# Shaping a minibinder against a DUF7716 protein

The target is a DUF7716 domain-containing protein from Myxococcaceae: MSNFEWLGNILSRIETYPWFGHALYVEGNAPFETKTRAMVLAYDVYSDEPPPLAVAHGLRRTLSVDQAQGIVMNARMQRPEVTPSELVQAFNYYWKRDAFIDFSRQ

The starting binder has 63 residues: MREISLEEAFRTLSRALRAAGRIRKGPESDRRIARALENPEVFEQVKRYANGEGEIDFDEVLR

The binder meets the site with two helices and their connecting loop. Helix 1 lies against the target's Trp19 and Phe20 and reaches its Asp66 and Gln69. The loop sits by the target's Leu63, Trp95 and Asp98. Helix 2 follows a target loop running from Tyr43 to Asp48, with the target's Arg61 alongside.

All structures and outcomes here are computed, with no experiment behind them. Each variant is built on, and compared with, the baseline, meaning the best design so far.

## Helix 2 and the surrounding contacts

From what the model says, E7D+E28G+E38D likely diminishes binding. In the baseline, binder Glu7 rests against the target's Trp19 and Phe20, Glu28 hydrogen-bonds through its backbone to target Asp48, and Glu38 grazes target Tyr46. The variant cannot be placed reliably, so its contacts offer no explanation.

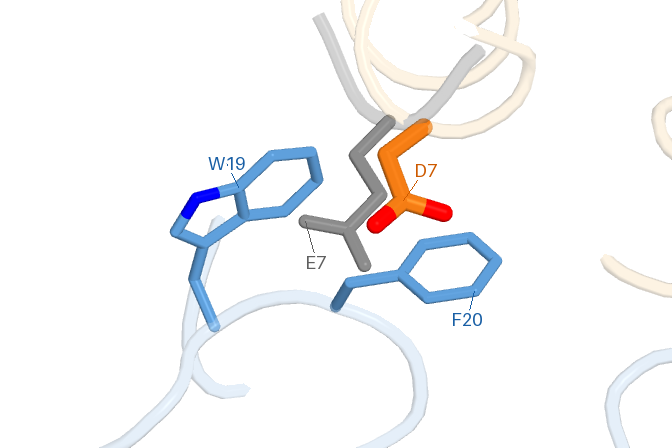
E7D beside target Trp19 and Phe20, with the old side chain gray, the new one orange and target residues blue. Throughout, dashed lines are the polar contacts of just the one model drawn; the text follows the consensus of the predictions, so the two can differ.

Of the baseline and the K25R+E28S+N39D variant, the better predicted binder is the baseline. Binder Arg25 keeps lysine's contacts with the target's Leu63, Trp95 and Asp98, adding Gln67, while position 39 stays off the interface. Ser28 loses the backbone hydrogen bond to target Asp48, which may be part of the cost.

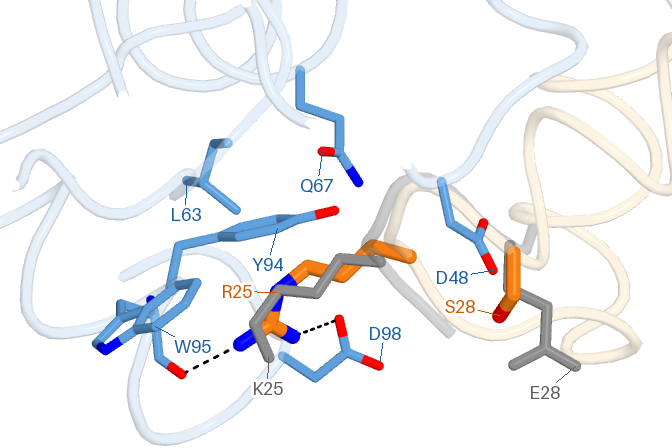
K25R and E28S with target Asp48, Leu63, Gln67, Trp95 and Asp98.

The binder bearing E38F is predicted to underperform the baseline. The new ring lies against target Tyr46, which glutamate only brushed, but binder Arg35 loses its packing on that tyrosine. The exchange appears to be a poor one.

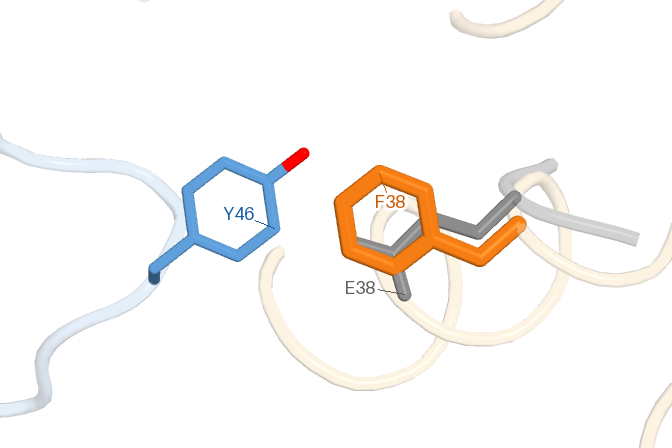
E38F next to target Tyr46.

Binding is modelled for A34M, which helps. Alanine in helix 2 already touches the target's Val45 and Tyr46; methionine keeps both and also reaches Phe20. Its long, flexible, nonpolar chain plausibly fills space between these patches, outweighing the lost contact between binder Arg35 and target Tyr46. A34M is carried forward.

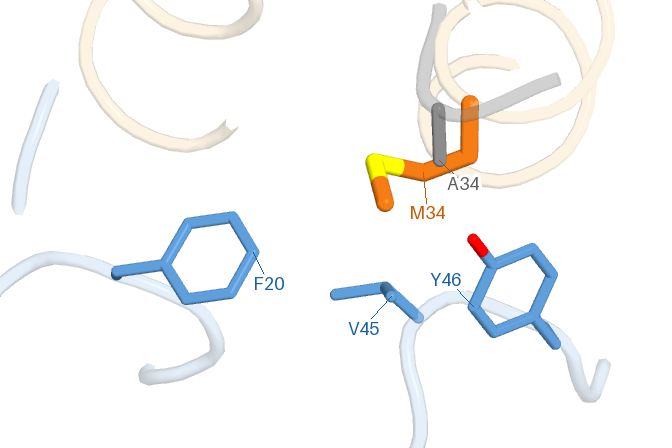
A34M among target Phe20, Val45 and Tyr46.

Carrying E7Y+D30Y+M34I, the binder forms a predicted interaction far weaker than the baseline's. No dependable bound structure emerges. Binder Asp30 had hydrogen-bonded to target Tyr43 and paired with target Arg61, so losing its charge is one suspect, though the changes at 7 and 34 also replace residues that contact the target.

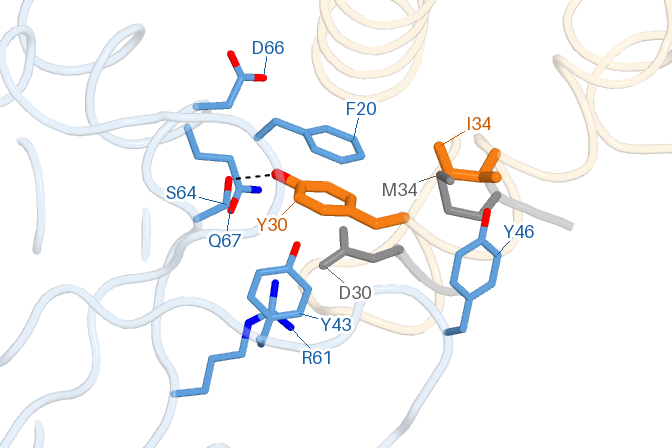
D30Y and M34I with target Phe20, Tyr43, Tyr46 and Arg61.

With F10I, the binder is expected to be impaired in binding relative to the baseline. Both side chains reach from helix 1 to target Phe20, so the contacts alone do not explain it. An aromatic ring may fit that surface better than a branched chain.

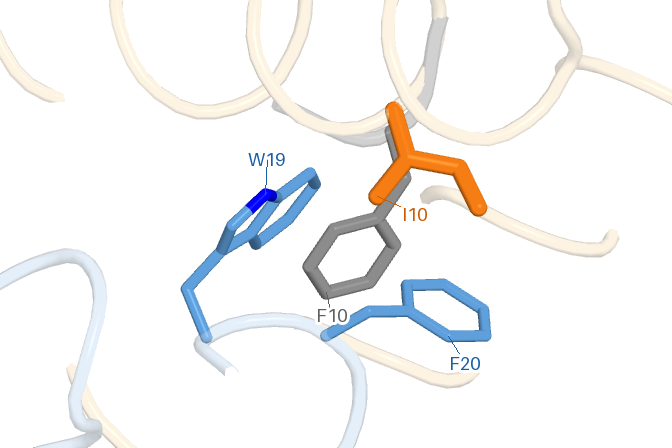
F10I beside target Trp19 and Phe20.

According to the model, R31E likely weakens binding. Binder position 31 retains its backbone hydrogen bond to target Val45 and its packing on Tyr46, but the salt bridge to target Asp48 disappears. Placing one acid near another probably costs more than binder Arg35 recovers by returning to Tyr46.

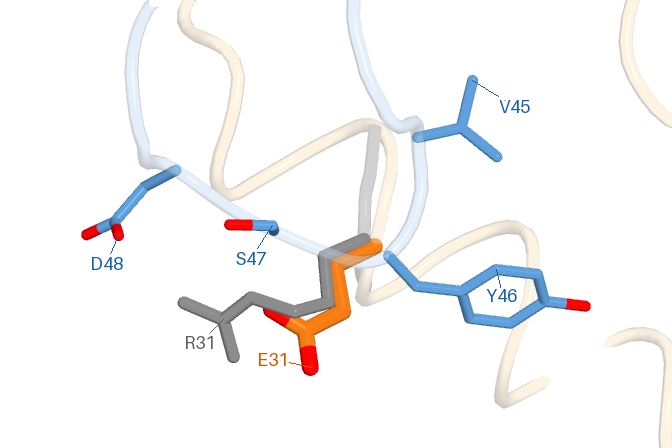
R31E along the target loop from Val45 to Asp48.

Between the baseline and R18F+P27L+D30E, the better predicted binder is the variant, by far. Proline at 27 touched only target Arg61, whereas leucine also covers the target's Tyr43 and Val45. Binder Glu30 preserves the hydrogen bond to Tyr43 and the salt bridge to Arg61, and Phe18, like the arginine before it, only skims target Gln67 and Tyr94.

Elsewhere, binder Arg24 and Lys25 gain contacts with target Asp98, and Arg31 gains a hydrogen bond to the backbone of target Val45. Binder Met34 and Arg11 give up packing on Val45 and Asp66, respectively. More nonpolar burial around an intact charge pair is a reasonable reading, but no single change can take the credit. All three enter the baseline.

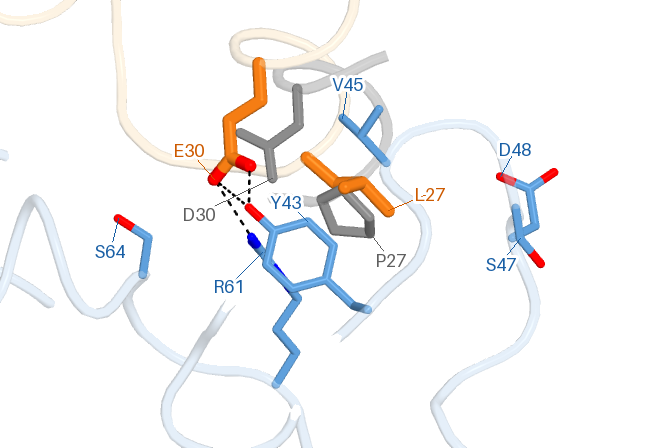
D30E and P27L with target Tyr43, Val45 and Arg61.

## Helix 1 at the target's Trp19 and Asp66

The binder bearing E7T+R11I falls far below the baseline in predicted binding. Binder Arg11 normally lies on target Trp19, forms a salt bridge with Asp66 and hydrogen-bonds to Gln69. Isoleucine keeps only the packing, while Thr7 holds target Phe20 but lets go of Trp19. Both changes may contribute.

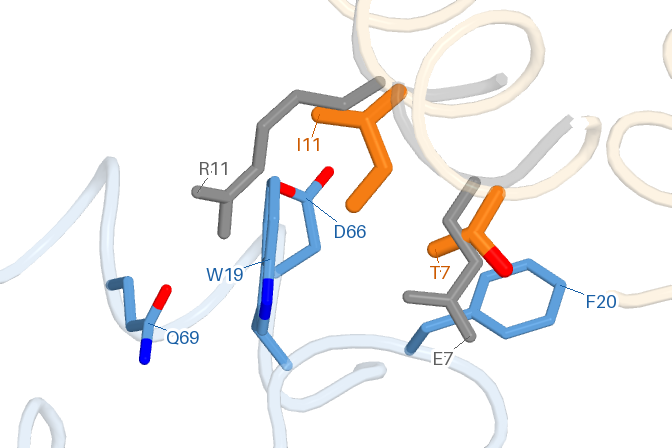
R11I and E7T with target Trp19, Phe20, Asp66 and Gln69.

Binding is computed for R11K+R24P+L27A, which hurts greatly. The model finds no convincing placement, so the cause is unresolved. Lysine keeps the charge at 11 but lacks arginine's broad hydrogen-bonding group, proline cannot replace the salt bridge from binder Arg24 to target Asp98, and alanine removes most of the packing surface at 27.

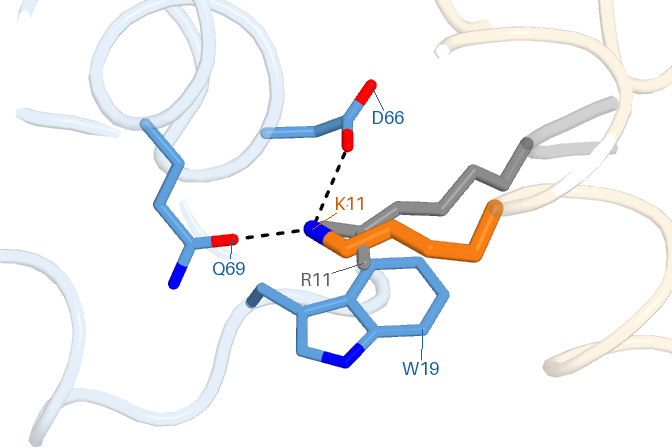
R11K near target Trp19, Asp66 and Gln69.

Carrying R11Y+R31L, the binder is predicted to interact far more weakly than the baseline. Its position on the target is again uncertain. Each helix loses an arginine that paired with a target acid, Asp66 or Asp48, and neither replacement can supply that charge.

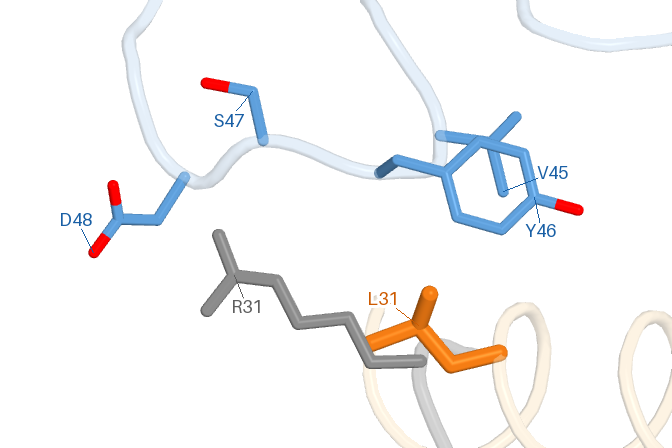
R31L beside target Val45, Tyr46, Ser47 and Asp48.

With R11V, the binder's modelled binding is impaired relative to the baseline. Valine nestles against the target's Trp19, Phe20 and Asp66 but makes neither of arginine's polar contacts, and binder Arg15 also loses its salt bridge to Asp66. New hydrogen bonds from binder Ser14 to Asp66 and from Arg15 to target Gln69 apparently do not make up the difference.

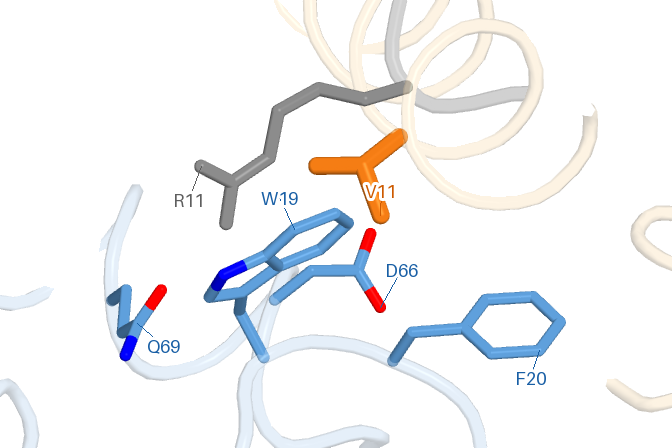
R11V with target Trp19, Phe20, Asp66 and Gln69.

## The connecting loop at the target's Asp98

From what the model says, E7V+R24N likely reduces binding. Binder Val7 still meets the target's Trp19 and Phe20. Asn24, however, loses arginine's packing and salt bridge with target Asp98, and the backbone of binder Lys25 loses its hydrogen bond there too. The loop looks the likelier source of the loss, though the changes are not separated.

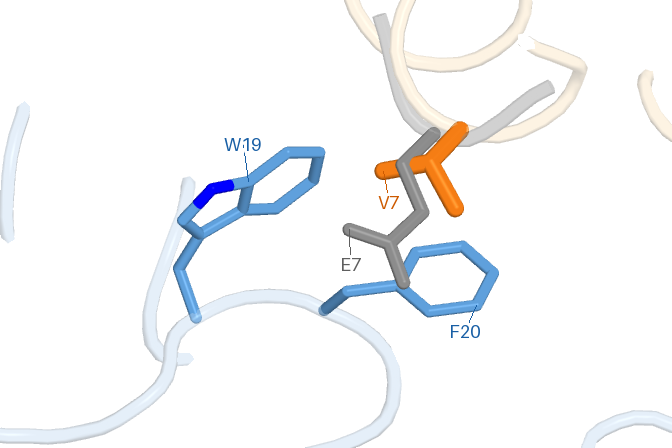
E7V against target Trp19 and Phe20.

Of the baseline and the I23F+K25H variant, the variant is expected to bind better. Binder His25 stays against the target's Leu63, Trp95 and Asp98, keeps the backbone hydrogen bond to Asp98 and replaces the salt bridge with a side-chain hydrogen bond. It gives up lysine's contacts with target Tyr94 and the Trp95 backbone.

Binder Phe23 lightly touches the target's Gln67, Tyr94 and Asp98, where isoleucine made no lasting contact, and binder Phe18 now settles onto the target's Asp98, Ala99 and Phe100. The benefit may therefore be partly indirect, through better seating of that ring. Both changes are kept.

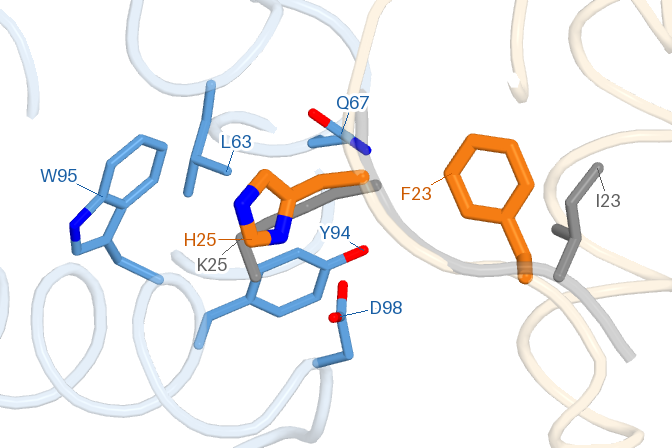
K25H and I23F with target Leu63, Gln67, Tyr94, Trp95 and Asp98.

## The flanking helices

The binder bearing L27F underperforms the baseline in the prediction. The ring keeps the target's Tyr43 and Val45 and adds Asp44 and Ser47, but leaves Arg61. Leucine seems to suit this spot better, even though phenylalanine spreads farther along the target loop.

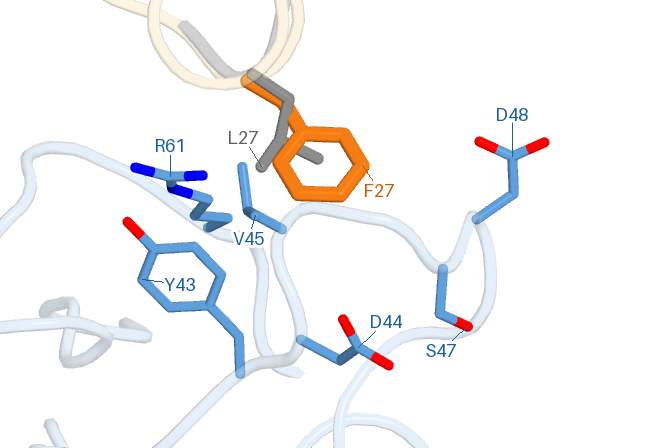
L27F with target Tyr43, Asp44, Val45, Ser47 and Arg61.

Binding is modelled for E30N+R31F, which hurts severely. There is no trustworthy complex to inspect. The changes remove both charges with which helix 2 pairs to the target's Arg61 and Asp48, a plausible cause.

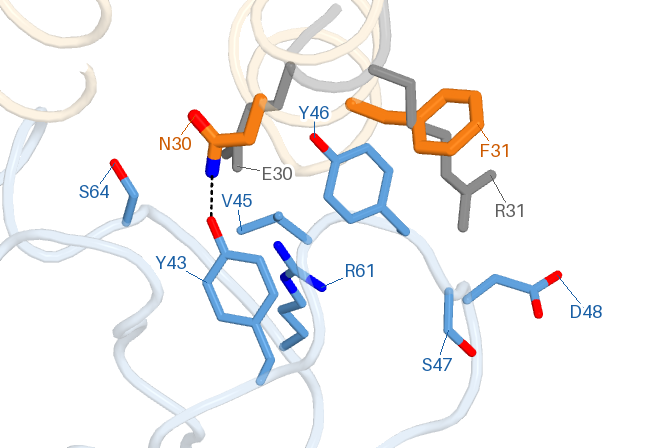
R31F and E30N with target Tyr43, Tyr46, Asp48 and Arg61.

Carrying F23Y+R31I+R35E, the binder forms a weaker computed interaction than the baseline. Binder Tyr23 remains as peripheral as phenylalanine, and Glu35 loses a glancing contact with target Tyr46. Ile31 leans on the target's Tyr46 and Ser47 but lacks arginine's salt bridge to Asp48 and its hydrogen bonds to the Val45 and Ser47 backbone, probably the main loss.

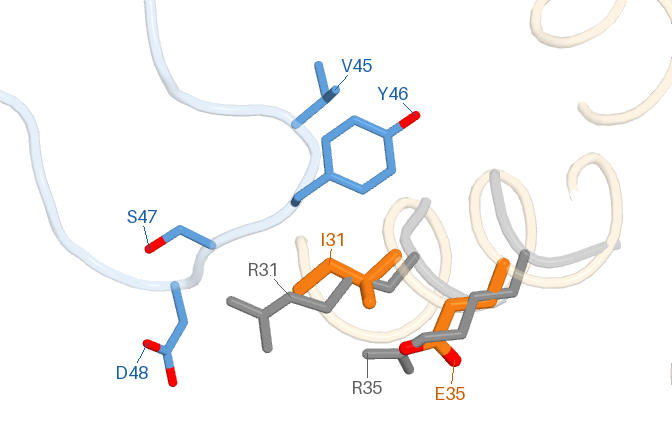
R31I and R35E beside the target loop from Val45 to Asp48.

With R11W, the binder is greatly impaired in predicted binding relative to the baseline. Tryptophan still contacts target Trp19, but the polar links to target Asp66 and Gln69 vanish, as does the salt bridge from binder Arg15. Aromatic bulk appears to be no substitute for that network.

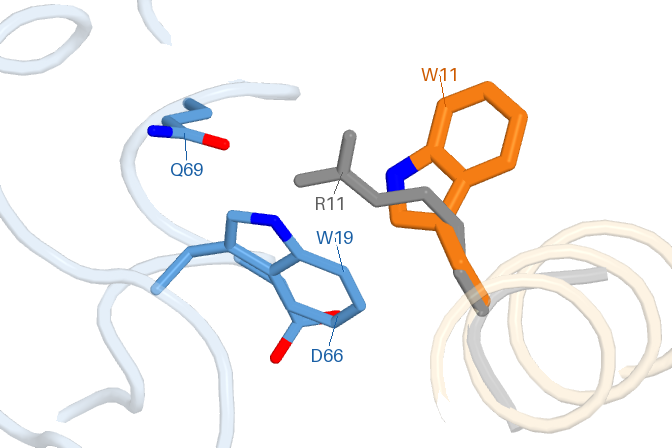
R11W near target Trp19, Asp66 and Gln69.

## The whole interface

The best design carries R18F+I23F+K25H+P27L+D30E+A34M. Its interface is confidently modelled, and it is predicted to bind far better than the starting binder.

Its sequence is: MREISLEEAFRTLSRALFAAGRFRHGLESERRIMRALENPEVFEQVKRYANGEGEIDFDEVLR

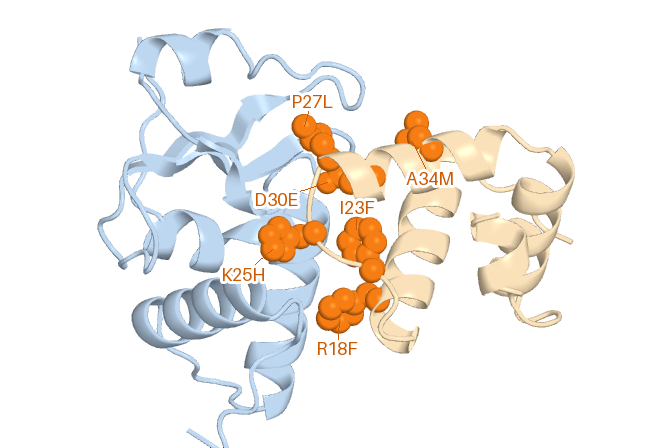
The final complex, with the target pale blue, the binder pale orange and side chains that differ from the start as orange spheres.

The predictions favor charged anchors on both helices, with nonpolar packing around them. On helix 1, that means Arg11 for the target's Trp19, Asp66 and Gln69, supported by binder Arg15, with Phe10 and Glu7 against target Phe20. On helix 2, it means Arg31 for target Asp48 and the nearby backbone, an acid at 30 for target Tyr43 and Arg61, and leucine at 27. Methionine at 34 helps when introduced, although it is not a main contact in the final complex.

Around target Asp98, the favored binder combination is Phe18, Phe23, Arg24 and His25, with the caution that these positions are only tested alongside other changes. The predictions argue against trading the arginines at 11 or 31 for hydrophobic residues, reversing the charge at 31, or putting phenylalanine at 27 or 38, where new packing comes at the expense of an existing contact.